Target, an archaeal short-chain dehydrogenase (possibly just one domain of it): MKDKVCIVTGSNSGIGNETALALSNLGAKVVMVVRNKERGEKALSEIIKKTGNHNAVLMICDLSSFNSIRR

Starting binder, a nanobody numbered sequentially along its chain: QVQLQESGGGLVQAGGSLRLSCATSTHILSLKAVAWFRQAPGKEREFVAVLLPNFGITDYANSVKNRFTISRDNAKNTVYLQMNSLKPEDTAVYYCAASNSNIVTPYRESYANWGQGTQVTVSS

This is the structural model for those sequences.
């Protein structure tokens, strides 16, 4: 799982937050995609604190425009 | 710290295409986000597109989806904005911006480093 890129939508919700936490503990590069900045920032801070995985990134955007891993 | 320089702007007819370049003074992979913004006369600077280099992830403003593509060449430390099907409302100064924050937003306040801009003019 280390160095795998994982995109978690709705990650400032309970189910999405748990998924982001689990993947971060496995060493994945996690991008949390959310619409609400304040809730997303809190979730990101908690994940970094609980896992030590500073590669986690929060992205504030409209989910309809999102392109995962593609270039 | 990081220096950004845009190029490739110019005059183009509606329906045409143009590619902007943003040269970075550091490796692109050292940046958490590289984005394009634009500012039309009398308007605020608005988000266009973003690339997260270490994730290979992109996002776009709704007004440019399916017409604009952000990409990069890591060997050249350059980020690109391919603009197709251009419209007069795309006329603006286009700015490249970079951030090392773990929080990536479509808001200009999230970006610490900016280029000087390149003018794009789309004639009808």
């Amino acid at each position: 799982m280390k160095d795998k890129v994982c995109i978690v939508t709705g990650s400032n919700s309970g189910i999405g937050n748990e998924t982001a936490l689990a993947l971060s503990n496995l060493g994945a590069k996690v991008v949390m995609v959310v619409r609400n900045k304040e809730r997303g920032e809190k979730a990101l801070s908690e994940i970094i604190k609980k896992t030590g995985n500073h590669n986690a990134v929060l992205m504030i955007c409209d989910l309809s425009s999102f392109n995962s891993i593609r270039r | 710290q990081v220096q950004l320089q845009e190029s490739g702007g110019g005059l183009v007819q509606a329906g045409g295409s143009l590619r902007l370049s943003c040269a970075t003074s550091t490796h692109i992979l050292s940046l958490k986000a590289v984005a394009w913004f634009r500012q039309a006369p009398g308007k605020e600077r608005e988000f266009v597109a973003v690339l997260l280099p270490n994730f290979g992830i992109t996002d776009y403003a709704n007004s440019v989806k399916n017409r604009f593509t952000i990409s990069r060449d890591n060997a050249k430390n350059t980020v690109y904005l391919q603009m197709n099907s251009l419209k007069p409302e795309d006329t603006a100064v286009y700015y490249c911006a970079a951030s090392n924050s773990n929080i990536v937003t479509p808001y200009r306040e999230s970006y610490a480093n900016w280029g000087q801009g390149t003018q794009v003019t789309v004639s009808s």

The target site spans strands carrying Val5, Ile7, Lys29 to Val31 and Ala56 to Cys61, a helical stretch from Lys37 to Ile48, and loops around His54 and Ser64 to Arg71. Every structure and outcome here is computed: a prediction, not an assay, decides how each mutant ranks. Mutations are always in the binder and are judged against the baseline, the best design so far. The first baseline is the starting nanobody, which has no reliable placement on the target.

The first mutant is Leu52→Val + Ile103→Met, in CDR2 and CDR3 respectively. The predicted outcome for binding is a decline. One side chain shortens and the other grows more flexible, but neither design docks convincingly, so contacts offer no explanation.

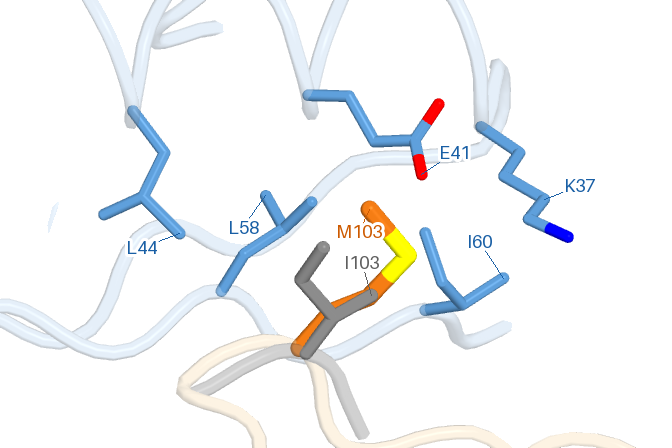
Ile103→Met near target Glu41, Leu44 and Leu58, with the old side chain gray, the new one orange and target residues blue. Dashes in these pictures mark polar contacts in a single prediction; some don't hold up in repeat predictions, and the text doesn't count them.

Engineered into the baseline, Asn54→Tyr + Phe55→Asp + Pro106→Thr is predicted to loosen binding. CDR2 gains one ring and trades another for a negative charge, while CDR3 loses a rigid proline. The placement remains uncertain.

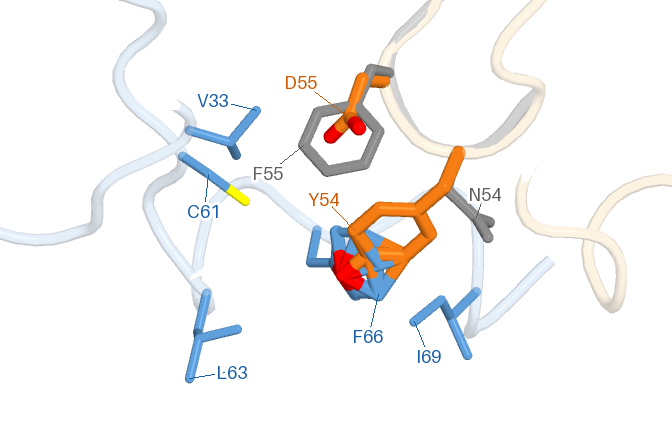
Phe55→Asp and Asn54→Tyr near target Val33, Leu63 and Phe66, with the old binder laid onto the new pose.

Bottom line on Leu52→Ile + Ser110→Asn: poorer predicted binding. These are modest changes in CDR2 and CDR3, and again there is no trustworthy interface to interpret.

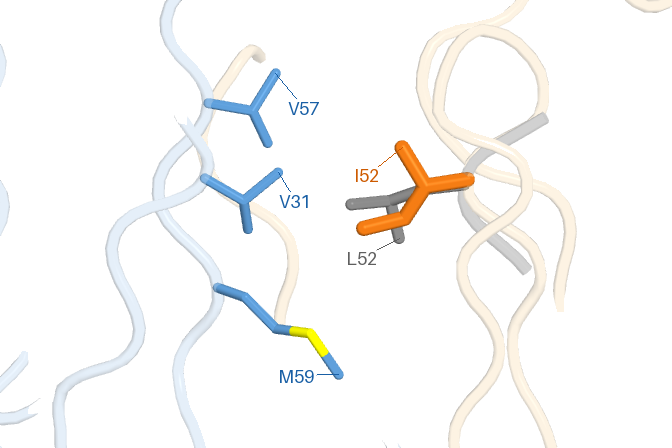
Leu52→Ile beside target Val31, Val57 and Met59.

Note on Gly56→Asp + Ile57→Leu + Val104→Ile: predicted binding stays about put. A pose does emerge, with Leu57 against target Val31 and the Ile104 backbone hydrogen-bonded to target Leu58 and Ile60, as neighboring strands pair in a sheet. Asp56 finds no consistent partner. The baseline is unchanged.

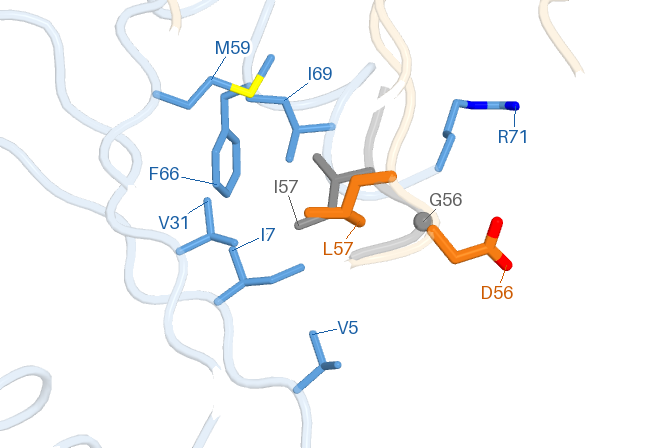
Ile57→Leu and Gly56→Asp near target Val31, Met59 and Ile69.

The next mutant is Leu52→Phe + Thr58→Ile + Pro106→Leu, and the computed outcome is a decline. All three mutations add hydrophobic bulk, yet the binder still finds no definite position, leaving the cause open.

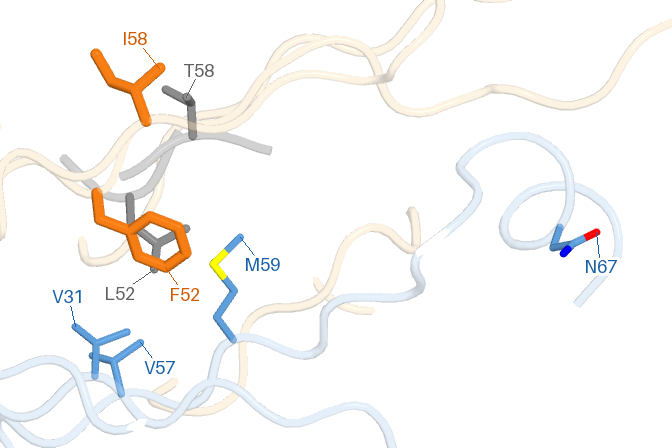
Leu52→Phe and Thr58→Ile near target Val31, Met59 and Asn67.

Introduced into CDR2, Ile57→Val + Asp59→Ser is predicted to tighten binding. The binder now settles, with Val57 against target Ile7 and Ser59 grazing target Met59. A smaller side chain at 57 may fit this hydrophobic face better, or losing the charge at 59 may ease the approach. Both mutations enter the baseline.

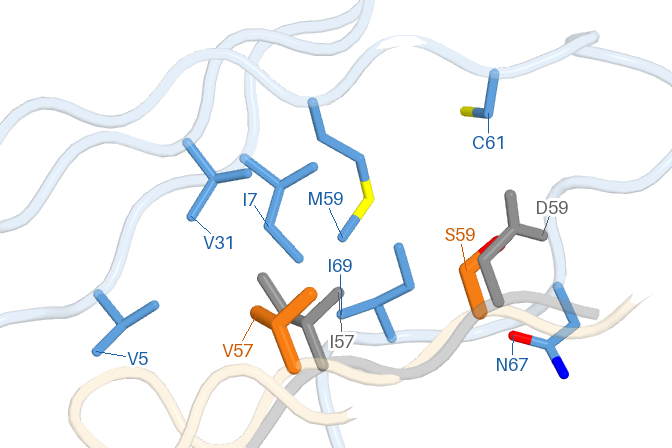
Ile57→Val and Asp59→Ser near target Ile7, Val31 and Met59.

Bottom line on Asn54→Tyr + Ser59→Tyr + Val104→Tyr: poorer modelled binding. In the baseline, the Asn54 backbone bonds to target Lys29, Ser59 lies at the edge of target Met59, and Val104 pairs with the target strand. With the tyrosines the pose becomes unreliable, perhaps because at least one ring lacks room.

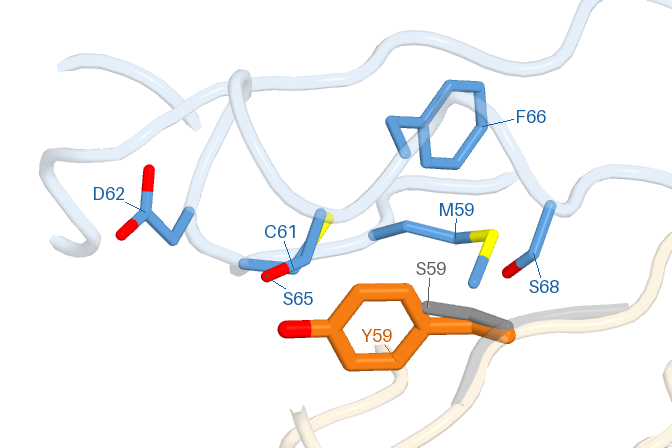
Ser59→Tyr near target Met59, Cys61 and Phe66.

Note on Phe55→Arg + Asn102→Leu + Val104→Ile: predicted binding goes up sharply. Arg55 keeps the phenylalanine's contacts with target Val5, Lys29, Val31 and Val57, and adds hydrogen bonds to the backbone of target Val30 and Asn55. Arginine can do both because its long hydrocarbon stem ends in a hydrogen-bond donor. Its own backbone also bonds to target Arg71.

In CDR3, Leu102 gives up the asparagine's bond to the target Ala56 backbone but rests against target His54, and Ile104 reaches target Val57. Both keep their strand pairing. Binder Asn54 also gains a hydrogen bond to target Lys29. All three mutations are carried forward and share the credit.

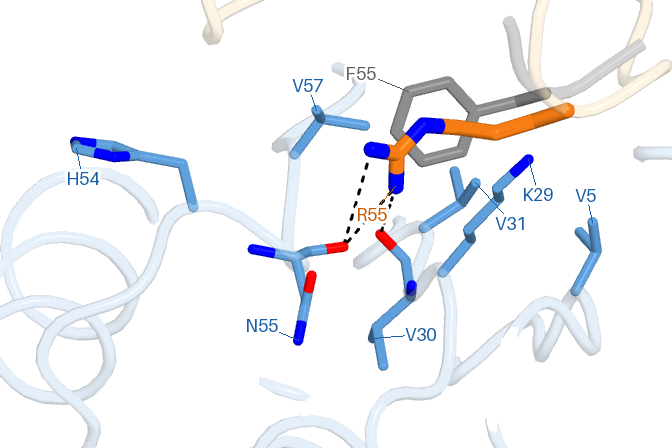
Phe55→Arg among target Val5, Lys29, Val30, Val31, Asn55 and Val57.

With Gly56→Glu + Ser59→Thr + Leu102→Ile, the expected outcome is a decline. New contacts do form: Glu56 engages target Ile69, Thr59 bonds to the target Ser65 backbone, and Ile102 moves from target His54 to Leu44 and Val57. However, binder Leu52 leaves target Val31, and Arg55 loses target Lys29 and its bond to Val30. Those losses plausibly outweigh the gains.

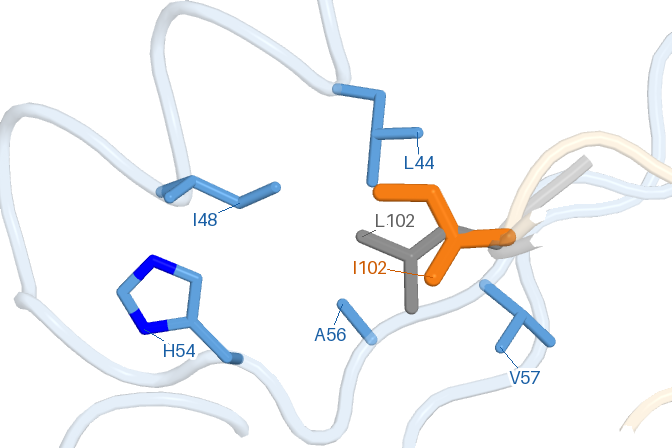
Leu102→Ile near target Leu44, His54 and Val57.

Built into the baseline, Ser59→Gly + Ile104→Thr + Thr105→Ile is predicted to loosen binding greatly, and the pose dissolves. Ser59 had only light contacts, whereas Ile104 lay against target Val57 and Thr105 against target Ile60. A polar threonine at 104 may suit that hydrophobic strand poorly, though it is not tested alone.

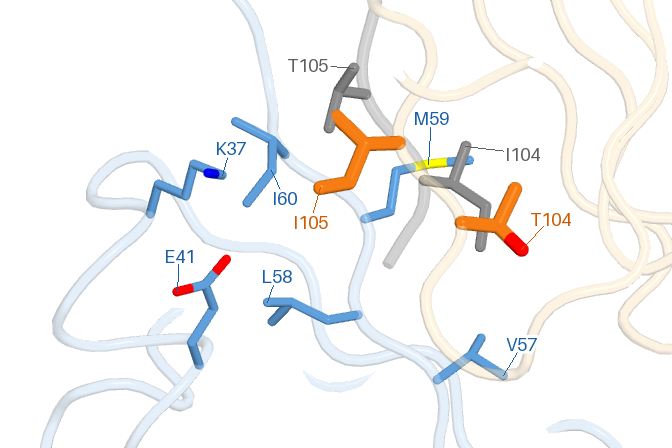
Ile104→Thr and Thr105→Ile near target Val57, Leu58 and Ile60, with the mutant laid onto the earlier pose.

Bottom line on Ser59→Thr + Ile103→Val + Pro106→Tyr: much poorer predicted binding, without a dependable placement. Ile103 had bridged target Glu41 and Leu58, and Pro106 had rested on target Asp62. Valine may fall short of that span, or replacing proline may unsettle CDR3.

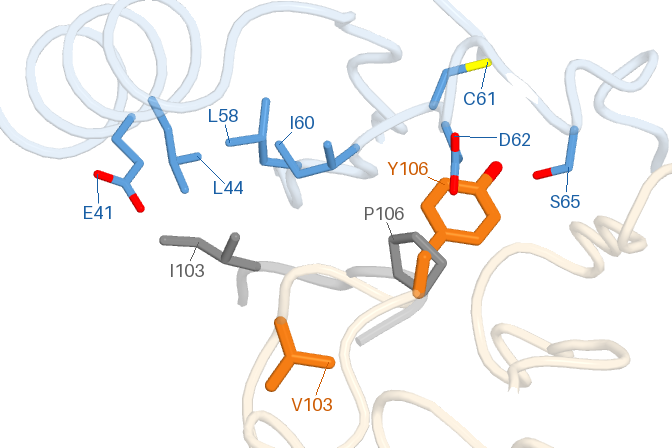
Pro106→Tyr and Ile103→Val near target Glu41, Leu58 and Asp62, with the mutant superimposed on the earlier pose.

Note on Asn54→Tyr + Ile104→Val: computed binding goes down steeply. Tyr54 still touches target Lys29 but loses the hydrogen bond. Val104 keeps the strand pairing but, one carbon smaller, misses target Val57. Elsewhere, Arg55 slips off target Val5 and Lys29, and binder Val57 off target Met59. Backbone pairing alone appears insufficient.

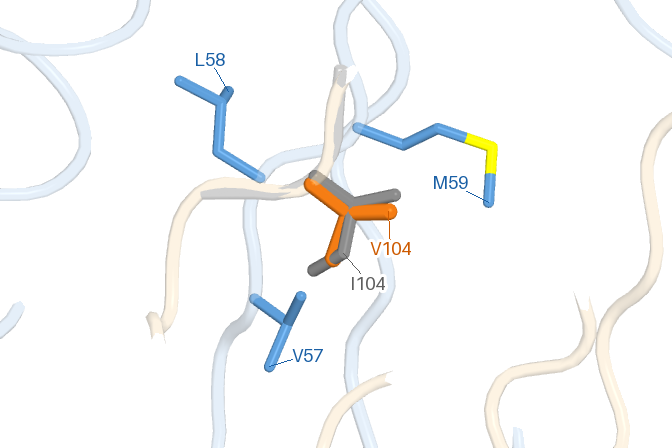
Ile104→Val beside target Val57, Leu58 and Met59.

For Gly56→Leu + Val57→Ile + Tyr107→Lys, the predicted outcome is a large decline. Ile57 keeps target Ile7 but exchanges Met59 for Val5. Leu56 and Lys107 hold no lasting contacts, where their predecessors brushed target Arg70 and Arg71, and Asp62, respectively. Arg55 loses its bond to target Val30, and Ile104 its contact with target Val57, suggesting that added bulk in CDR2 shifts the whole fit.

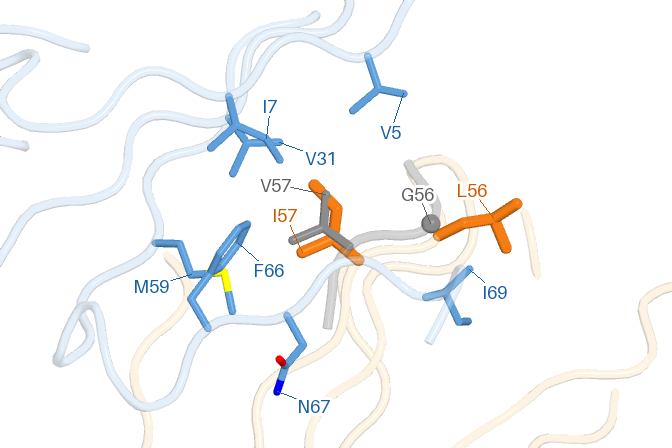
Val57→Ile and Gly56→Leu near target Val5, Ile7 and Met59.

Placed in the baseline, Asn54→Gln + Thr58→Asn + Ile103→Leu is expected to weaken binding severely, and no clear pose survives. Each mutation looks conservative, but each alters a working contact: Asn54 with target Lys29, the Thr58 backbone with target Arg70, and Ile103 with target Glu41 and Leu58. Exact length and branching may matter here.

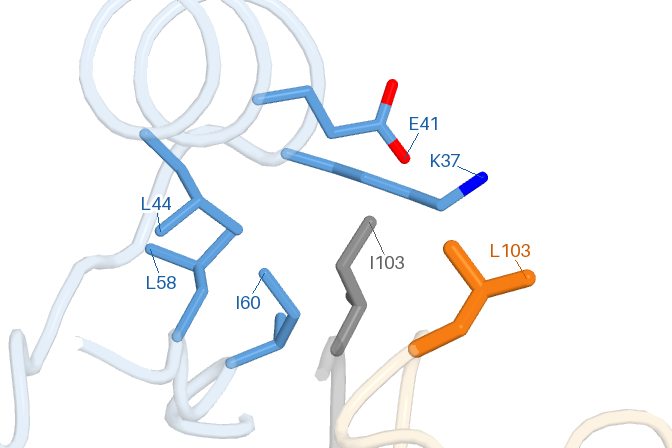
Ile103→Leu near target Glu41, Leu44 and Leu58, with the mutant laid onto the earlier pose.

Bottom line on Asn54→Gln + Val57→Glu + Pro106→Phe: far poorer modelled binding, with the docking again uncertain. Glu57 puts a charge where valine met target Ile7 and Met59, which is probably costly. The changes facing target Lys29 and Asp62 could also contribute.

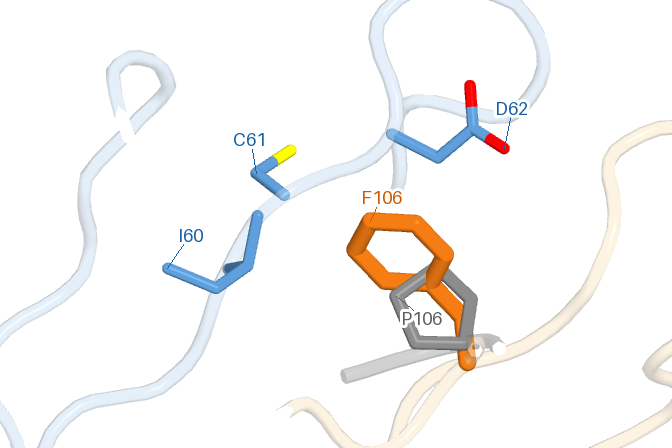
Pro106→Phe near target Ile60, Cys61 and Asp62, with the mutant overlaid on the earlier pose.

Note on Thr58→Tyr + Ile103→Tyr + Ile104→Val: predicted binding goes down heavily, and the placement is lost. Rings replace compact side chains near target Arg70 and between target Glu41 and Leu58, while position 104 shrinks beside target Val57. Crowding and lost packing are both plausible.

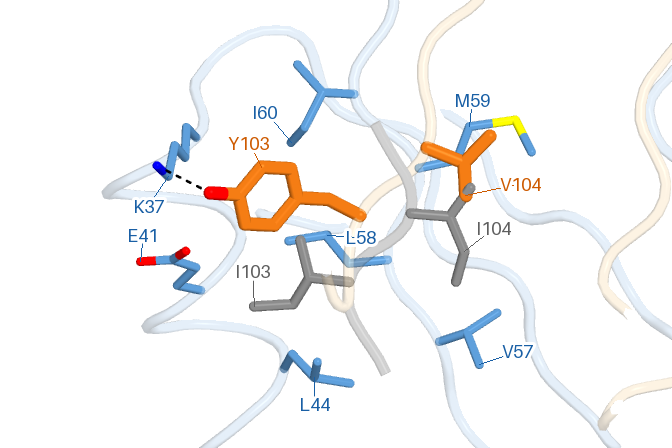
Ile104→Val and Ile103→Tyr near target Glu41, Val57 and Leu58.

With Thr58→Ile + Tyr107→Asp + Ser110→Asp, the predicted outcome is an improvement. Position 58 trades its backbone bond to target Arg70 for hydrophobic contact with Ile69. Asp107 leaves target Asp62 for a glancing approach to Lys37, and Asp110 forms a salt bridge with that lysine where serine had no regular partner. Complementary charge probably helps, though its share is not isolated. All three mutations are kept.

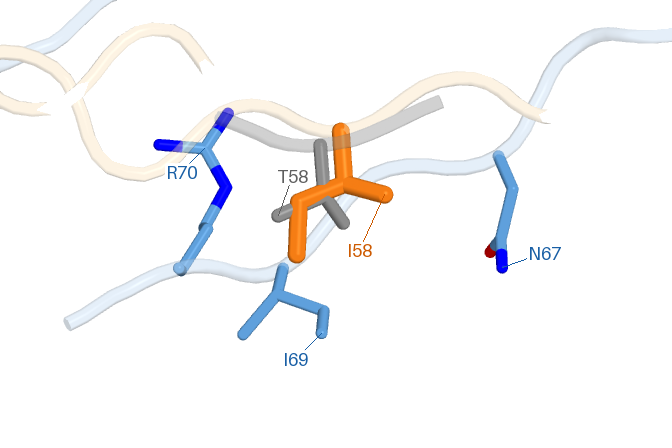
Thr58→Ile beside target Asn67, Ile69 and Arg70.

This mutant is the best overall, predicted to bind far better than the start, with moderate confidence in its interface. It carries Phe55→Arg + Ile57→Val + Thr58→Ile + Asp59→Ser + Asn102→Leu + Val104→Ile + Tyr107→Asp + Ser110→Asp.

Final sequence: QVQLQESGGGLVQAGGSLRLSCATSTHILSLKAVAWFRQAPGKEREFVAVLLPNRGVISYANSVKNRFTISRDNAKNTVYLQMNSLKPEDTAVYYCAASNSLIITPDREDYANWGQGTQVTVSS

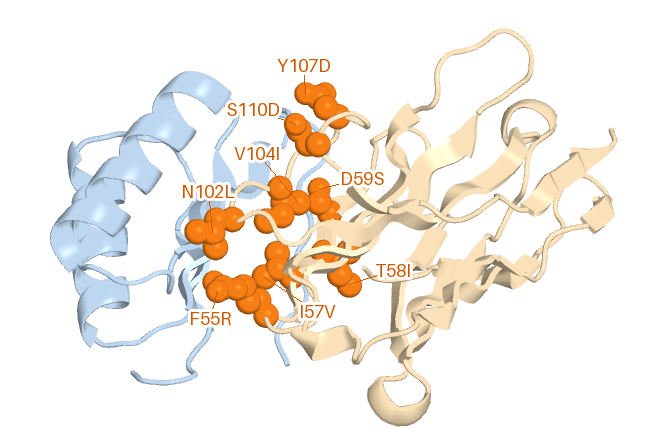
The final complex, with the target pale blue, the binder pale orange and side chains that differ from the start as orange spheres.

The predictions favor a binder whose CDR3 pairs its backbone with target Leu58 and Ile60 and lines that strand with aliphatic side chains: Leu102 against target His54, Ile103 against Glu41, Leu44 and Leu58, and Ile104 against Val57 and Met59. Compact Thr105 and Pro106 cover target Ile60, and an acidic residue at 110 meets Lys37.

In CDR2, they favor Leu52 and a small hydrophobic Val57 over the patch formed by target Ile7, Val31 and Met59, with Ile58 against Ile69. Position 54 suits a short polar side chain that bonds to target Lys29. Position 55 suits arginine, which lies across the target's valines and bonds to its backbone.

The changes to avoid, inferred only from combined mutations, are replacing Asn54, Gly56, Ile103 or Pro106, adding charge or bulk at 57, and putting a smaller, polar or aromatic side chain at 104. New contacts are not favored when they come at the expense of those made by Arg55.